A tryptophan on a helix of the target stood out at a binding site that also took in several loops and a patch of strands bearing both hydrophobic and charged side chains. The target was a plasmid pRiA4b Orf3-like domain-containing protein from Gammaproteobacteria, and the binder was a helical minibinder of 63 residues. All complexes were modelled, and the binding outcomes drawn from them were predictions rather than measurements.

Target sequence: MPSRNIYQIKISLSNSKPPIWRRLLVWGDMSLPKLHLAIQIAMGWCNGHLHQFIKNDRFYGVIDDEFPDPFGDTEDETQFKLCDLIKKEKDVVLYEYDFGDSWMHKITLEKVLKPDPALTYPLCIKGKKACPPEDSGGIWGYYNMLNVIADETNEDYEEYAEWLGDAFDPEYFSVSEVNEELQNSFTKSCVVN

Starting binder: NEIKERFRDIVNELIAEIRDEHPDAADDLYILIRQIMAAREEDLPPGMDFALDILEEIIEKLQ

In silico complex, binder last:
Amino acid sequence: MPSRNIYQIKISLSNSKPPIWRRLLVWGDMSLPKLHLAIQIAMGWCNGHLHQFIKNDRFYGVIDDEFPDPFGDTEDETQFKLCDLIKKEKDVVLYEYDFGDSWMHKITLEKVLKPDPALTYPLCIKGKKACPPEDSGGIWGYYNMLNVIADETNEDYEEYAEWLGDAFDPEYFSVSEVNEELQNSFTKSCVVN
Amino acid sequence: NEIKERFRDIVNELIAEIRDEHPDAADDLYILIRQIMAAREEDLPPGMDFALDILEEIIEKLQ
């Protein structure tokens, strides 16, 4: 049997300060659509917007067959695997979610590992901070929102506080919650054994 | 409109100058273009016109 490798990848939300990030163990030959789903789960988003991967000025995303671009700049992501874009430690591929808010991420290959038979992949092993809520206006809009809700005298406070609700905690992240969702999504839909 | 497009055009020129020797910096600049183009105008940093004037002078010196 050909040897398959595990990639340890760090997914960092660009321009987040302090950093918002996730560390996953994934199959190096994971398809880009499945990688997209794993990222959505790890960040806590609902996959309600378009996305793309970006490497060396090439774009990999969802192709709409009803309106093909005959000179298309976008490659069909279903034809590519993570290992087609990154192969060596420190290699980077970019991931953009929501072309309106432009949530940009760096995906950095940190390690190439042998699979552990006791583990199920994809697996989240670490992360930090909550991901910004859907539709919060990109990274700059998100931090503006946090500044507004930090000051009850701000004229926009009531509007943002009502929109955001009481439950949002910018510091919250749970590896176990992410892994429960990853197992639900990948073992039920991807059982080939 | 104009400030976002100016930013994109100038920074893309910088990316082309540095990509071969500084690919990490080129990636960072590209990310910034995407985020600036997506931002609401009221969320943009102040002083972008002035910063872009300076950047154009720097790019001319690189060429």
């Amino acid at each position: 049997m050909p040897s398959r490798n595990i990639y340890q990848i760090k997914i960092s939300l660009s321009n987040s300060k302090p950093p918002i990030w996730r560390r996953l163990l994934v199959w190096g030959d994971m398809s880009l659509p499945k990688l997209h789903l794993a990222i959505q789960i790890a960040m806590g988003w609902c996959n309600g917007h378009l996305h793309q991967f970006i490497k060396n000025d090439r774009f990999y995303g969802v192709i709409d067959d009803e309106f093909p671009d005959p000179f298309g700049d976008t490659e069909d992501e279903t034809q590519f695997k993570l290992c087609d874009l990154i192969k060596k430690e420190k290699d980077v591929v970019l991931y953009e979610y929501d072309f309106g808010d432009s949530w940009m991420h760096k995906i950095t290959l940190e390690k190439v590992l042998k699979p552990d038979p006791a583990l199920t992949y994809p697996l989240c092993i670490k992360g930090k901070k909550a991901c910004p809520p859907e539709d919060s206006g990109g990274i700059w809009g998100y931090y503006n929102m946090l500044n507004v809700i930090a000051d009850e005298t701000n004229e926009d406070y009531e509007e943002y506080a009502e929109w955001l609700g009481d439950a949002f905690d910018p510091e919250y992240f749970s590896v176990s919650e992410v892994n429960e969702e990853l197992q639900n999504s990948f073992t039920k839909s991807c059982v080939v054994n | 409109n104009e400030i976002k497009e100016r930013f994109r055009d100038i920074v893309n020129e910088l990316i082309a100058e540095i990509r071969d020797e500084h690919p990490d910096a080129a990636d960072d600049l590209y990310i910034l273009i995407r985020q600036i183009m997506a931002a609401r105008e009221e969320d943009l940093p102040p002083g972008m016109d002035f910063a872009l004037d300076i950047l154009e002078e720097i790019i001319e010196k690189l060429q």

The starting design bound mainly through helix 2. Its Y30 rested on target I54 and F59, I31 on S14, L94, M104 and K106, and A38 on D101 and S102. Binder Q35 hydrogen-bonded to target N15 and the S14 backbone, while binder R19, D28 and R34 formed salt bridges with target D57, K106 and E96, respectively. Each variant was built on and compared with the baseline, the best design up to that point.

## L32Q

L32Q, in helix 2, probably made a worse binder, according to the prediction. The leucine had only grazed the target's tryptophan, W140, and the variant could not be placed with confidence. So slight a contact explained little, but a polar amide may have disturbed the binder's own packing.

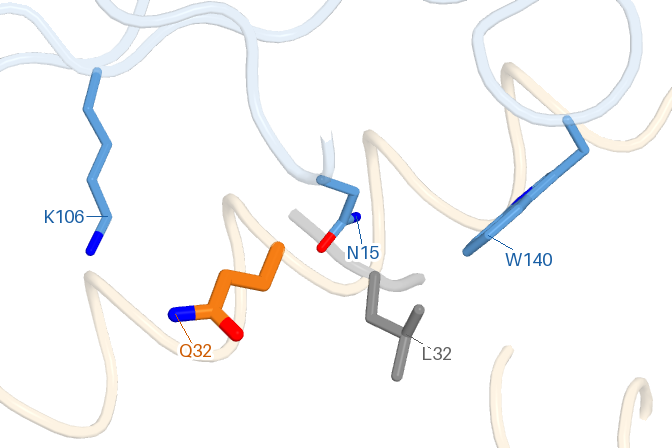
L32Q laid onto the earlier pose, with the old side chain gray, the new one orange, and target N15, K106 and W140 blue. Here and below, any dashes link polar atoms that lie close in one sampled model; the discussion ignores those that don't recur across predictions.

## D27N

For the D27N variant, binding was expected to be weaker than the baseline's. D27, in helix 2, had lain at the fringe of target V92 and L94, and no reliable pose emerged with asparagine. Since the side chains are similar in shape, the lost charge was a possible cause.

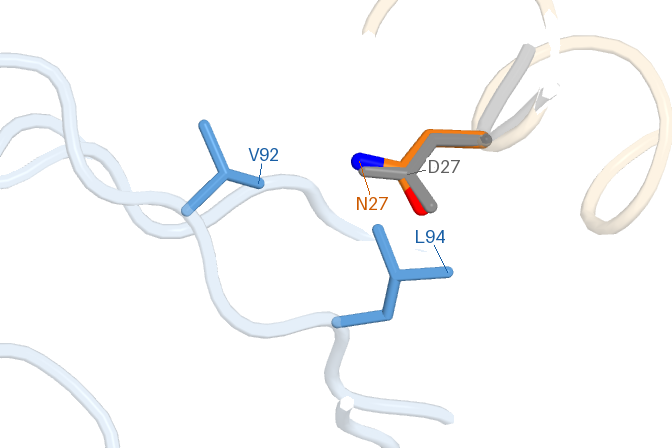
D27N beside target V92 and L94.

## P46F

The next edit, P46F in helix 3, greatly enhanced predicted binding. Proline had made no lasting contact, whereas phenylalanine lay against target Y143 and N144. Binder D43 also gained a hydrogen bond to N144, and binder R19 and Y30 reached target N56 and L94, respectively. The ring plausibly anchored helix 3 to the target's helix, extending the interface. This variant became the baseline.

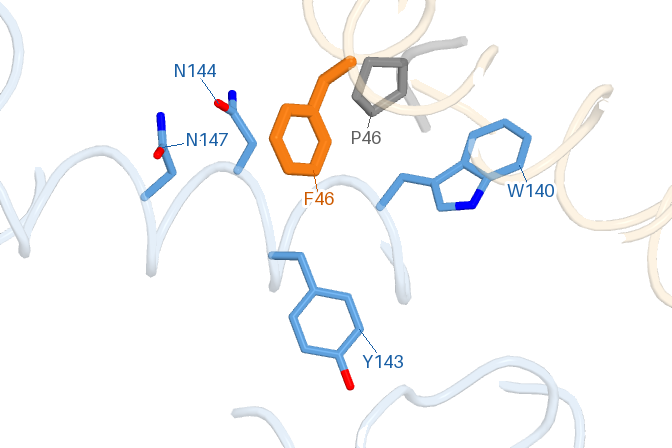
P46F near target W140, Y143, N144 and N147, with the old binder laid onto the new pose.

## Q35R

In silico, Q35R lowered affinity sharply. The glutamine in helix 2 had fitted against target N15 and I139 while hydrogen-bonding to N15 and the S14 backbone, and arginine yielded no trustworthy pose. An amide both donates and accepts hydrogen bonds, and a longer, charged donor probably could not reproduce its fit.

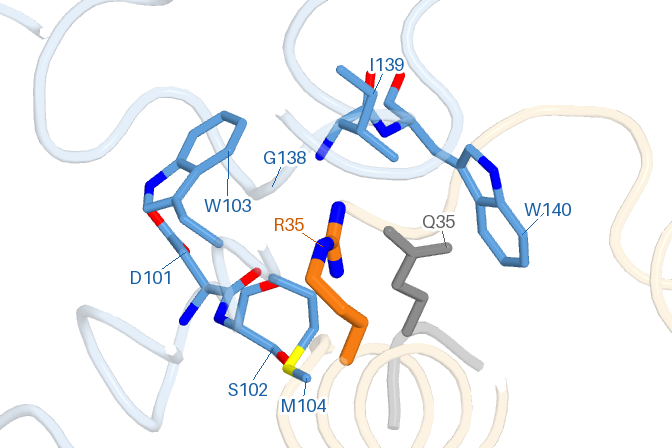
Q35R laid onto the earlier pose, near target S102, M104, I139 and W140.

## A16E, R19K and I54V

Together, A16E, R19K and I54V left predicted binding essentially as it was. In helix 1, K19 preserved the salt bridge to target D57, while E16 brought a like charge near D57 where alanine had made no stable contact. In helix 3, binder V54 met target N15 as isoleucine had. The edits may have been individually mild or may have offset one another, and none was kept.

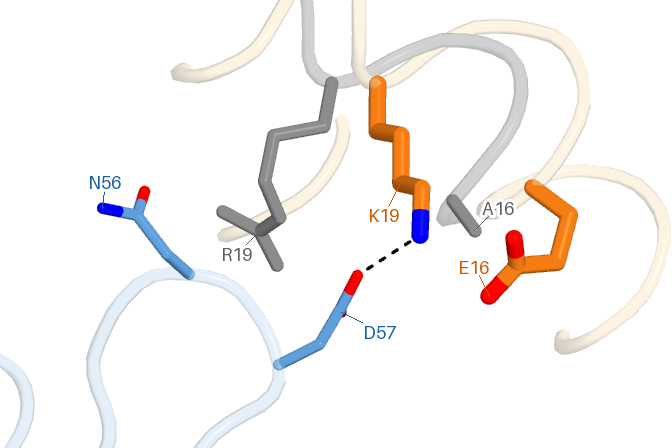
R19K and A16E beside target N56 and D57.

## G47A

G47A appeared to help binding in the model. Glycine had merely brushed target W140, but alanine's methyl group settled against the ring, although binder A39 lost its packing there and R19 its packing on target N56 and D57. Alanine likely filled a small gap and may also have steadied helix 3. The edit was carried forward with P46F.

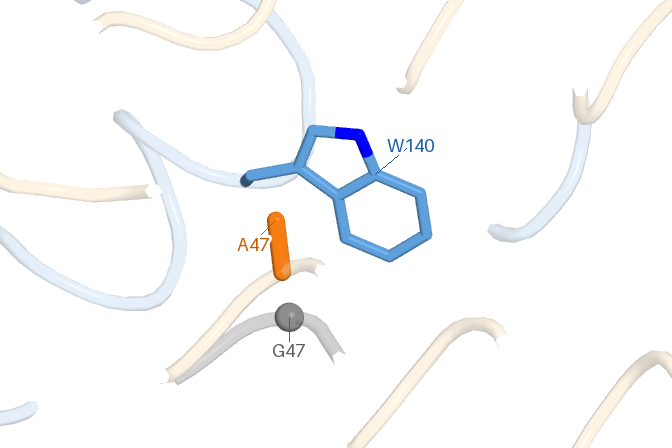
G47A beside target W140.

## A47V

A47V was predicted to give a far worse binder. Valine still lay on target W140, but binder Q35 lost its bond to the target's S14 backbone and its packing on N15. New salt bridges, from binder D24 to target K106 and binder E57 to target K17, did not compensate. Valine branches close to the backbone, which may have suited both the helix and the space beside W140 poorly.

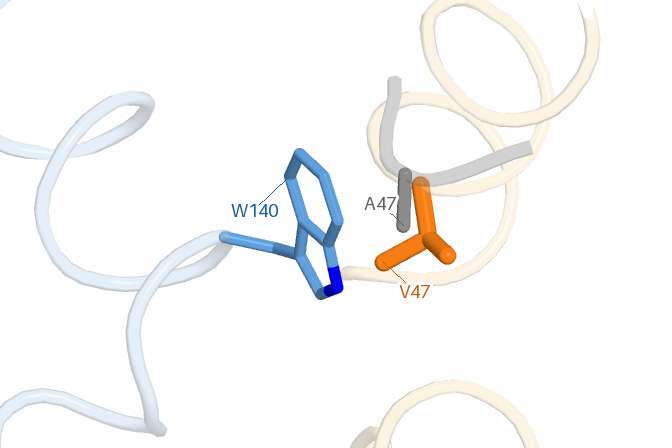
A47V beside target W140.

## D27S

With D27S, binding was expected to fall below the baseline's. Serine, like aspartate, scarcely reached target L94, and binder E57 gained a salt bridge to target K17, so the contacts did not explain the decline. Both replacements of D27 had removed a negative charge, suggesting that the charge mattered.

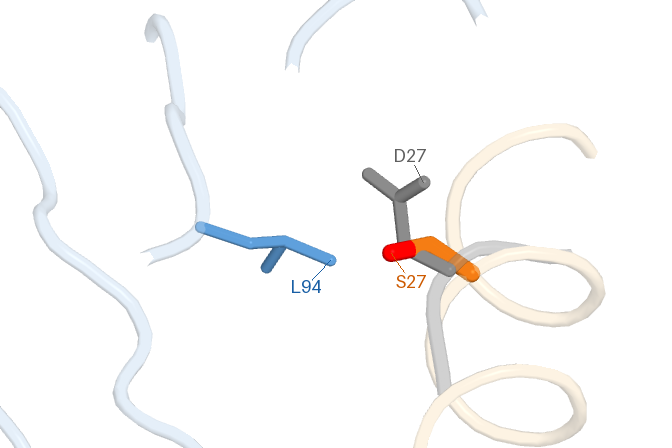
D27S beside target L94.

## L32H

When L32H was examined, computed binding was greatly diminished. Histidine formed a hydrogen bond to target N15, which leucine had only skimmed. However, binder Q35 and I54 lost their packing on N15, and Q35 its bond to the target's S14 backbone. The new bond may have come at the expense of a better arrangement around this loop.

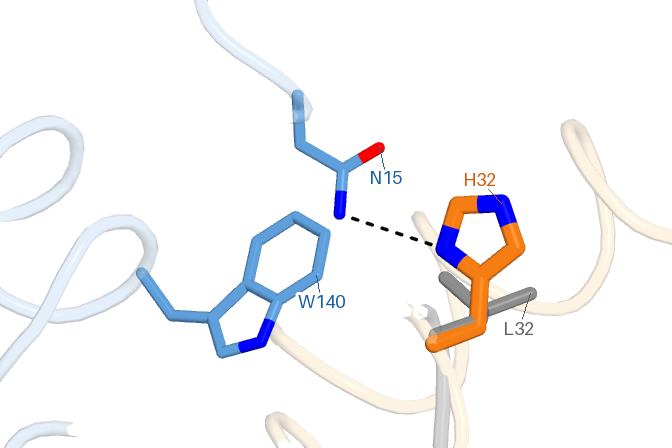
L32H near target N15 and W140.

## L32M

In the modelled complex, L32M lowered affinity by a wide margin. Methionine made no persistent target contact, and binder Q35 shifted from target S14 and N15 toward S102 and M104. As even a hydrophobic substitute fared badly, leucine's particular shape probably mattered, perhaps in positioning helix 2.

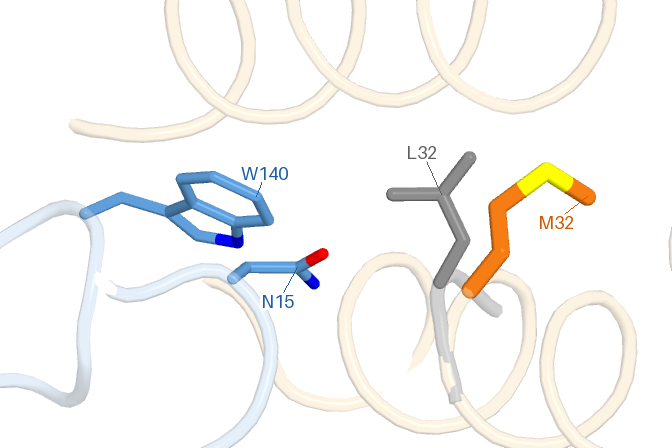
L32M near target N15 and W140.

## Q35Y, R40T and D43F

The net effect of Q35Y, R40T and D43F was to reduce predicted binding. Y35 kept the bond to the target's S14 backbone and added one to that of M104, but lost the bond to N15. In the binder's loop, T40 gave up arginine's hydrogen bond to the target's D135 backbone and its contact with G137. F43, in helix 3, traded a hydrogen bond to target N144 for packing on W140 and N144. Added aromatic surface apparently did not replace the polar contacts, though no single edit could be blamed.

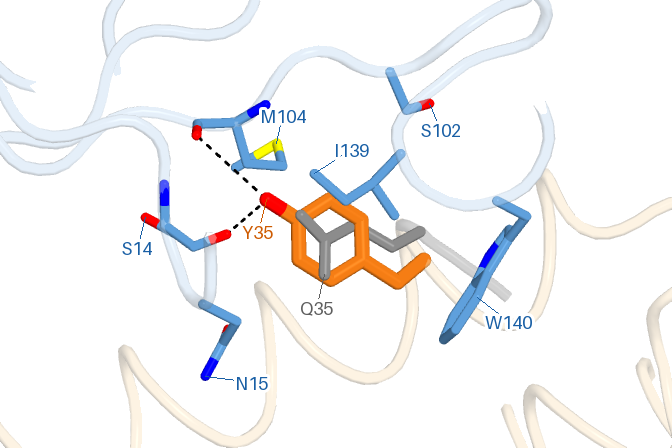
Q35Y among target S14, N15, S102, M104, I139 and W140.

## I31Y

I31Y seemed to hurt modelled binding severely. Isoleucine had nestled among target S14, L94, M104 and K106, and the variant had no convincing placement. This recess facing helix 2 was probably too small for an aromatic ring tipped with a hydroxyl.

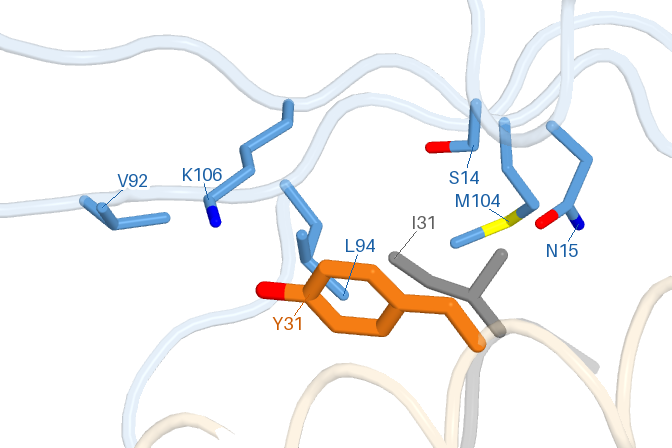
I31Y among target S14, N15, V92, L94, M104 and K106.

## Y30R, D43S and F50I

Combining Y30R, D43S and F50I was predicted to make a worse binder. R30 formed a salt bridge with target D57 but abandoned tyrosine's hydrophobic contacts with target I54, F59 and M104. S43 lost the hydrogen bond to target N144, while I50 in helix 3 stayed against W140 as phenylalanine had. Uncovering the hydrophobic patch was a plausible cost, but it could not be separated from the other edits.

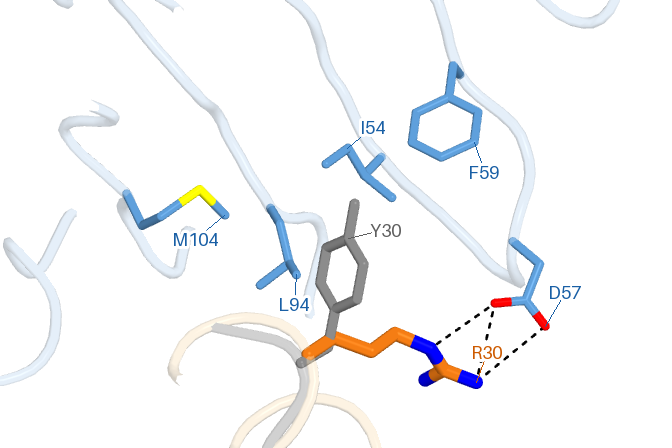
Y30R near target I54, D57, F59, L94 and M104.

## A47K

For the A47K variant, expected binding was on par with the baseline's. Lysine lay along target W140 and hydrogen-bonded to the G137 backbone, so its unbranched chain may have fitted where valine's did not. Binder Q35 lost the same contacts as in A47V, suggesting that this loss alone did not determine the outcome. Alanine was retained.

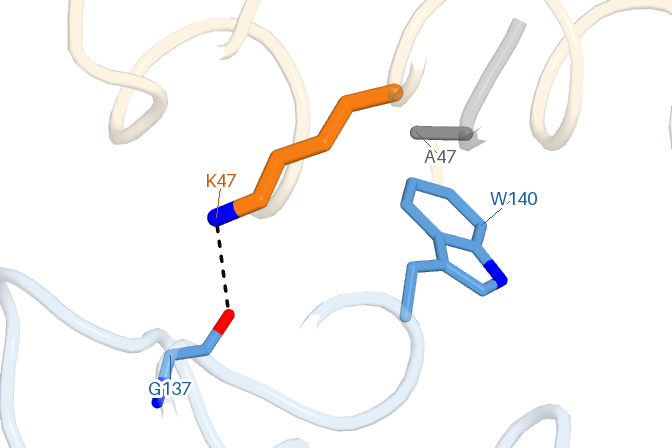
A47K beside target G137 and W140.

## R34E, I36T and A51G

R34E, I36T and A51G were examined together, and they diminished predicted binding. E34 replaced the salt bridge to target E96 with a like charge and no longer lay against M104. T36 in helix 2 remained marginal to target W140, and G51 in helix 3 only just reached it. Repulsion from E96 was the likeliest explanation, although the other edits could have destabilized their helices.

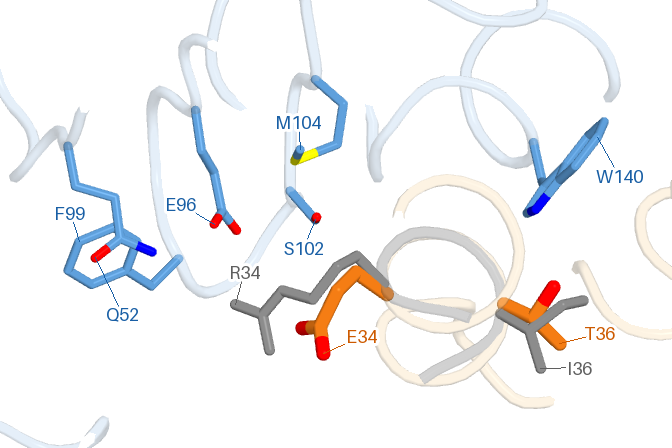
R34E and I36T near target Q52, E96, F99, S102, M104 and W140.

## Y30F, E42K and F50G

In silico, Y30F, E42K and F50G together raised affinity. F30 kept tyrosine's contacts with target I54, F59 and M104 and added L94, consistent with a fully nonpolar ring suiting this patch. In helix 3, K42 lightly touched target N144 and Y160, where glutamate had made no steady contact, and G50 gave up most of the contact with W140. Binder F46 gained packing on target N144, and binder E57 a salt bridge to K17. Credit could not be assigned to one edit, and all three were kept.

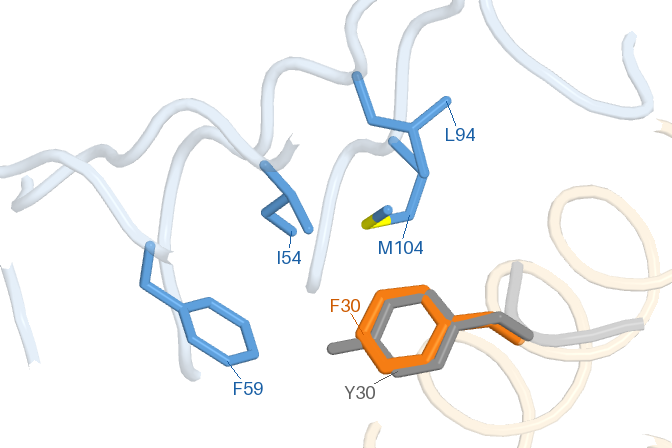
Y30F against target I54, F59, L94 and M104.

## What the target favored

The best design carried Y30F, E42K, P46F, G47A and F50G. It was predicted to bind far better than the start, with a confidently modelled interface.

Final binder: NEIKERFRDIVNELIAEIRDEHPDAADDLFILIRQIMAAREKDLPFAMDGALDILEEIIEKLQ

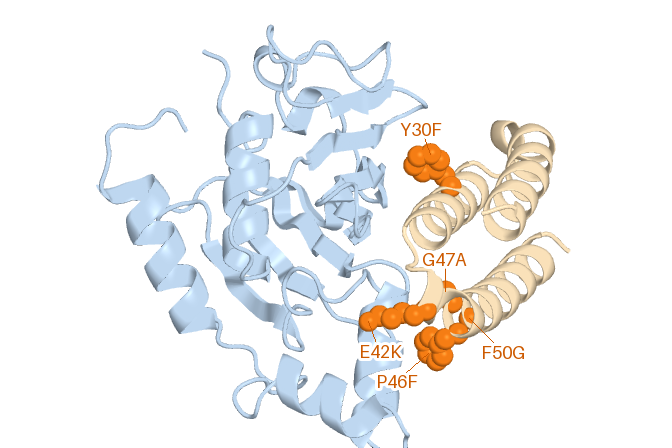
The final complex, with the target pale blue, the binder pale orange and side chains differing from the start as orange spheres.

On binder helix 2, the predictions favored an aromatic ring at position 30 and a compact aliphatic side chain at 31 over the target's strands, with glutamine at 35 bonding to target S14 and N15. L32 and D27 were preferred despite their scant contacts. On helix 3, phenylalanine at 46 was favored against target Y143 and N144, as was alanine at 47 against W140, where lysine was tolerated.

Around this core, the best model paired binder R19, D28, R34, R40 and E57 with target D57, K106, E96, D101 and K17, respectively, and binder D43 with target N144, although none of these positions was edited alone. The predictions argued against a large ring at 31, arginine at 35 and valine at 47 and, less certainly, against a charge at 30 or an acidic residue facing target E96.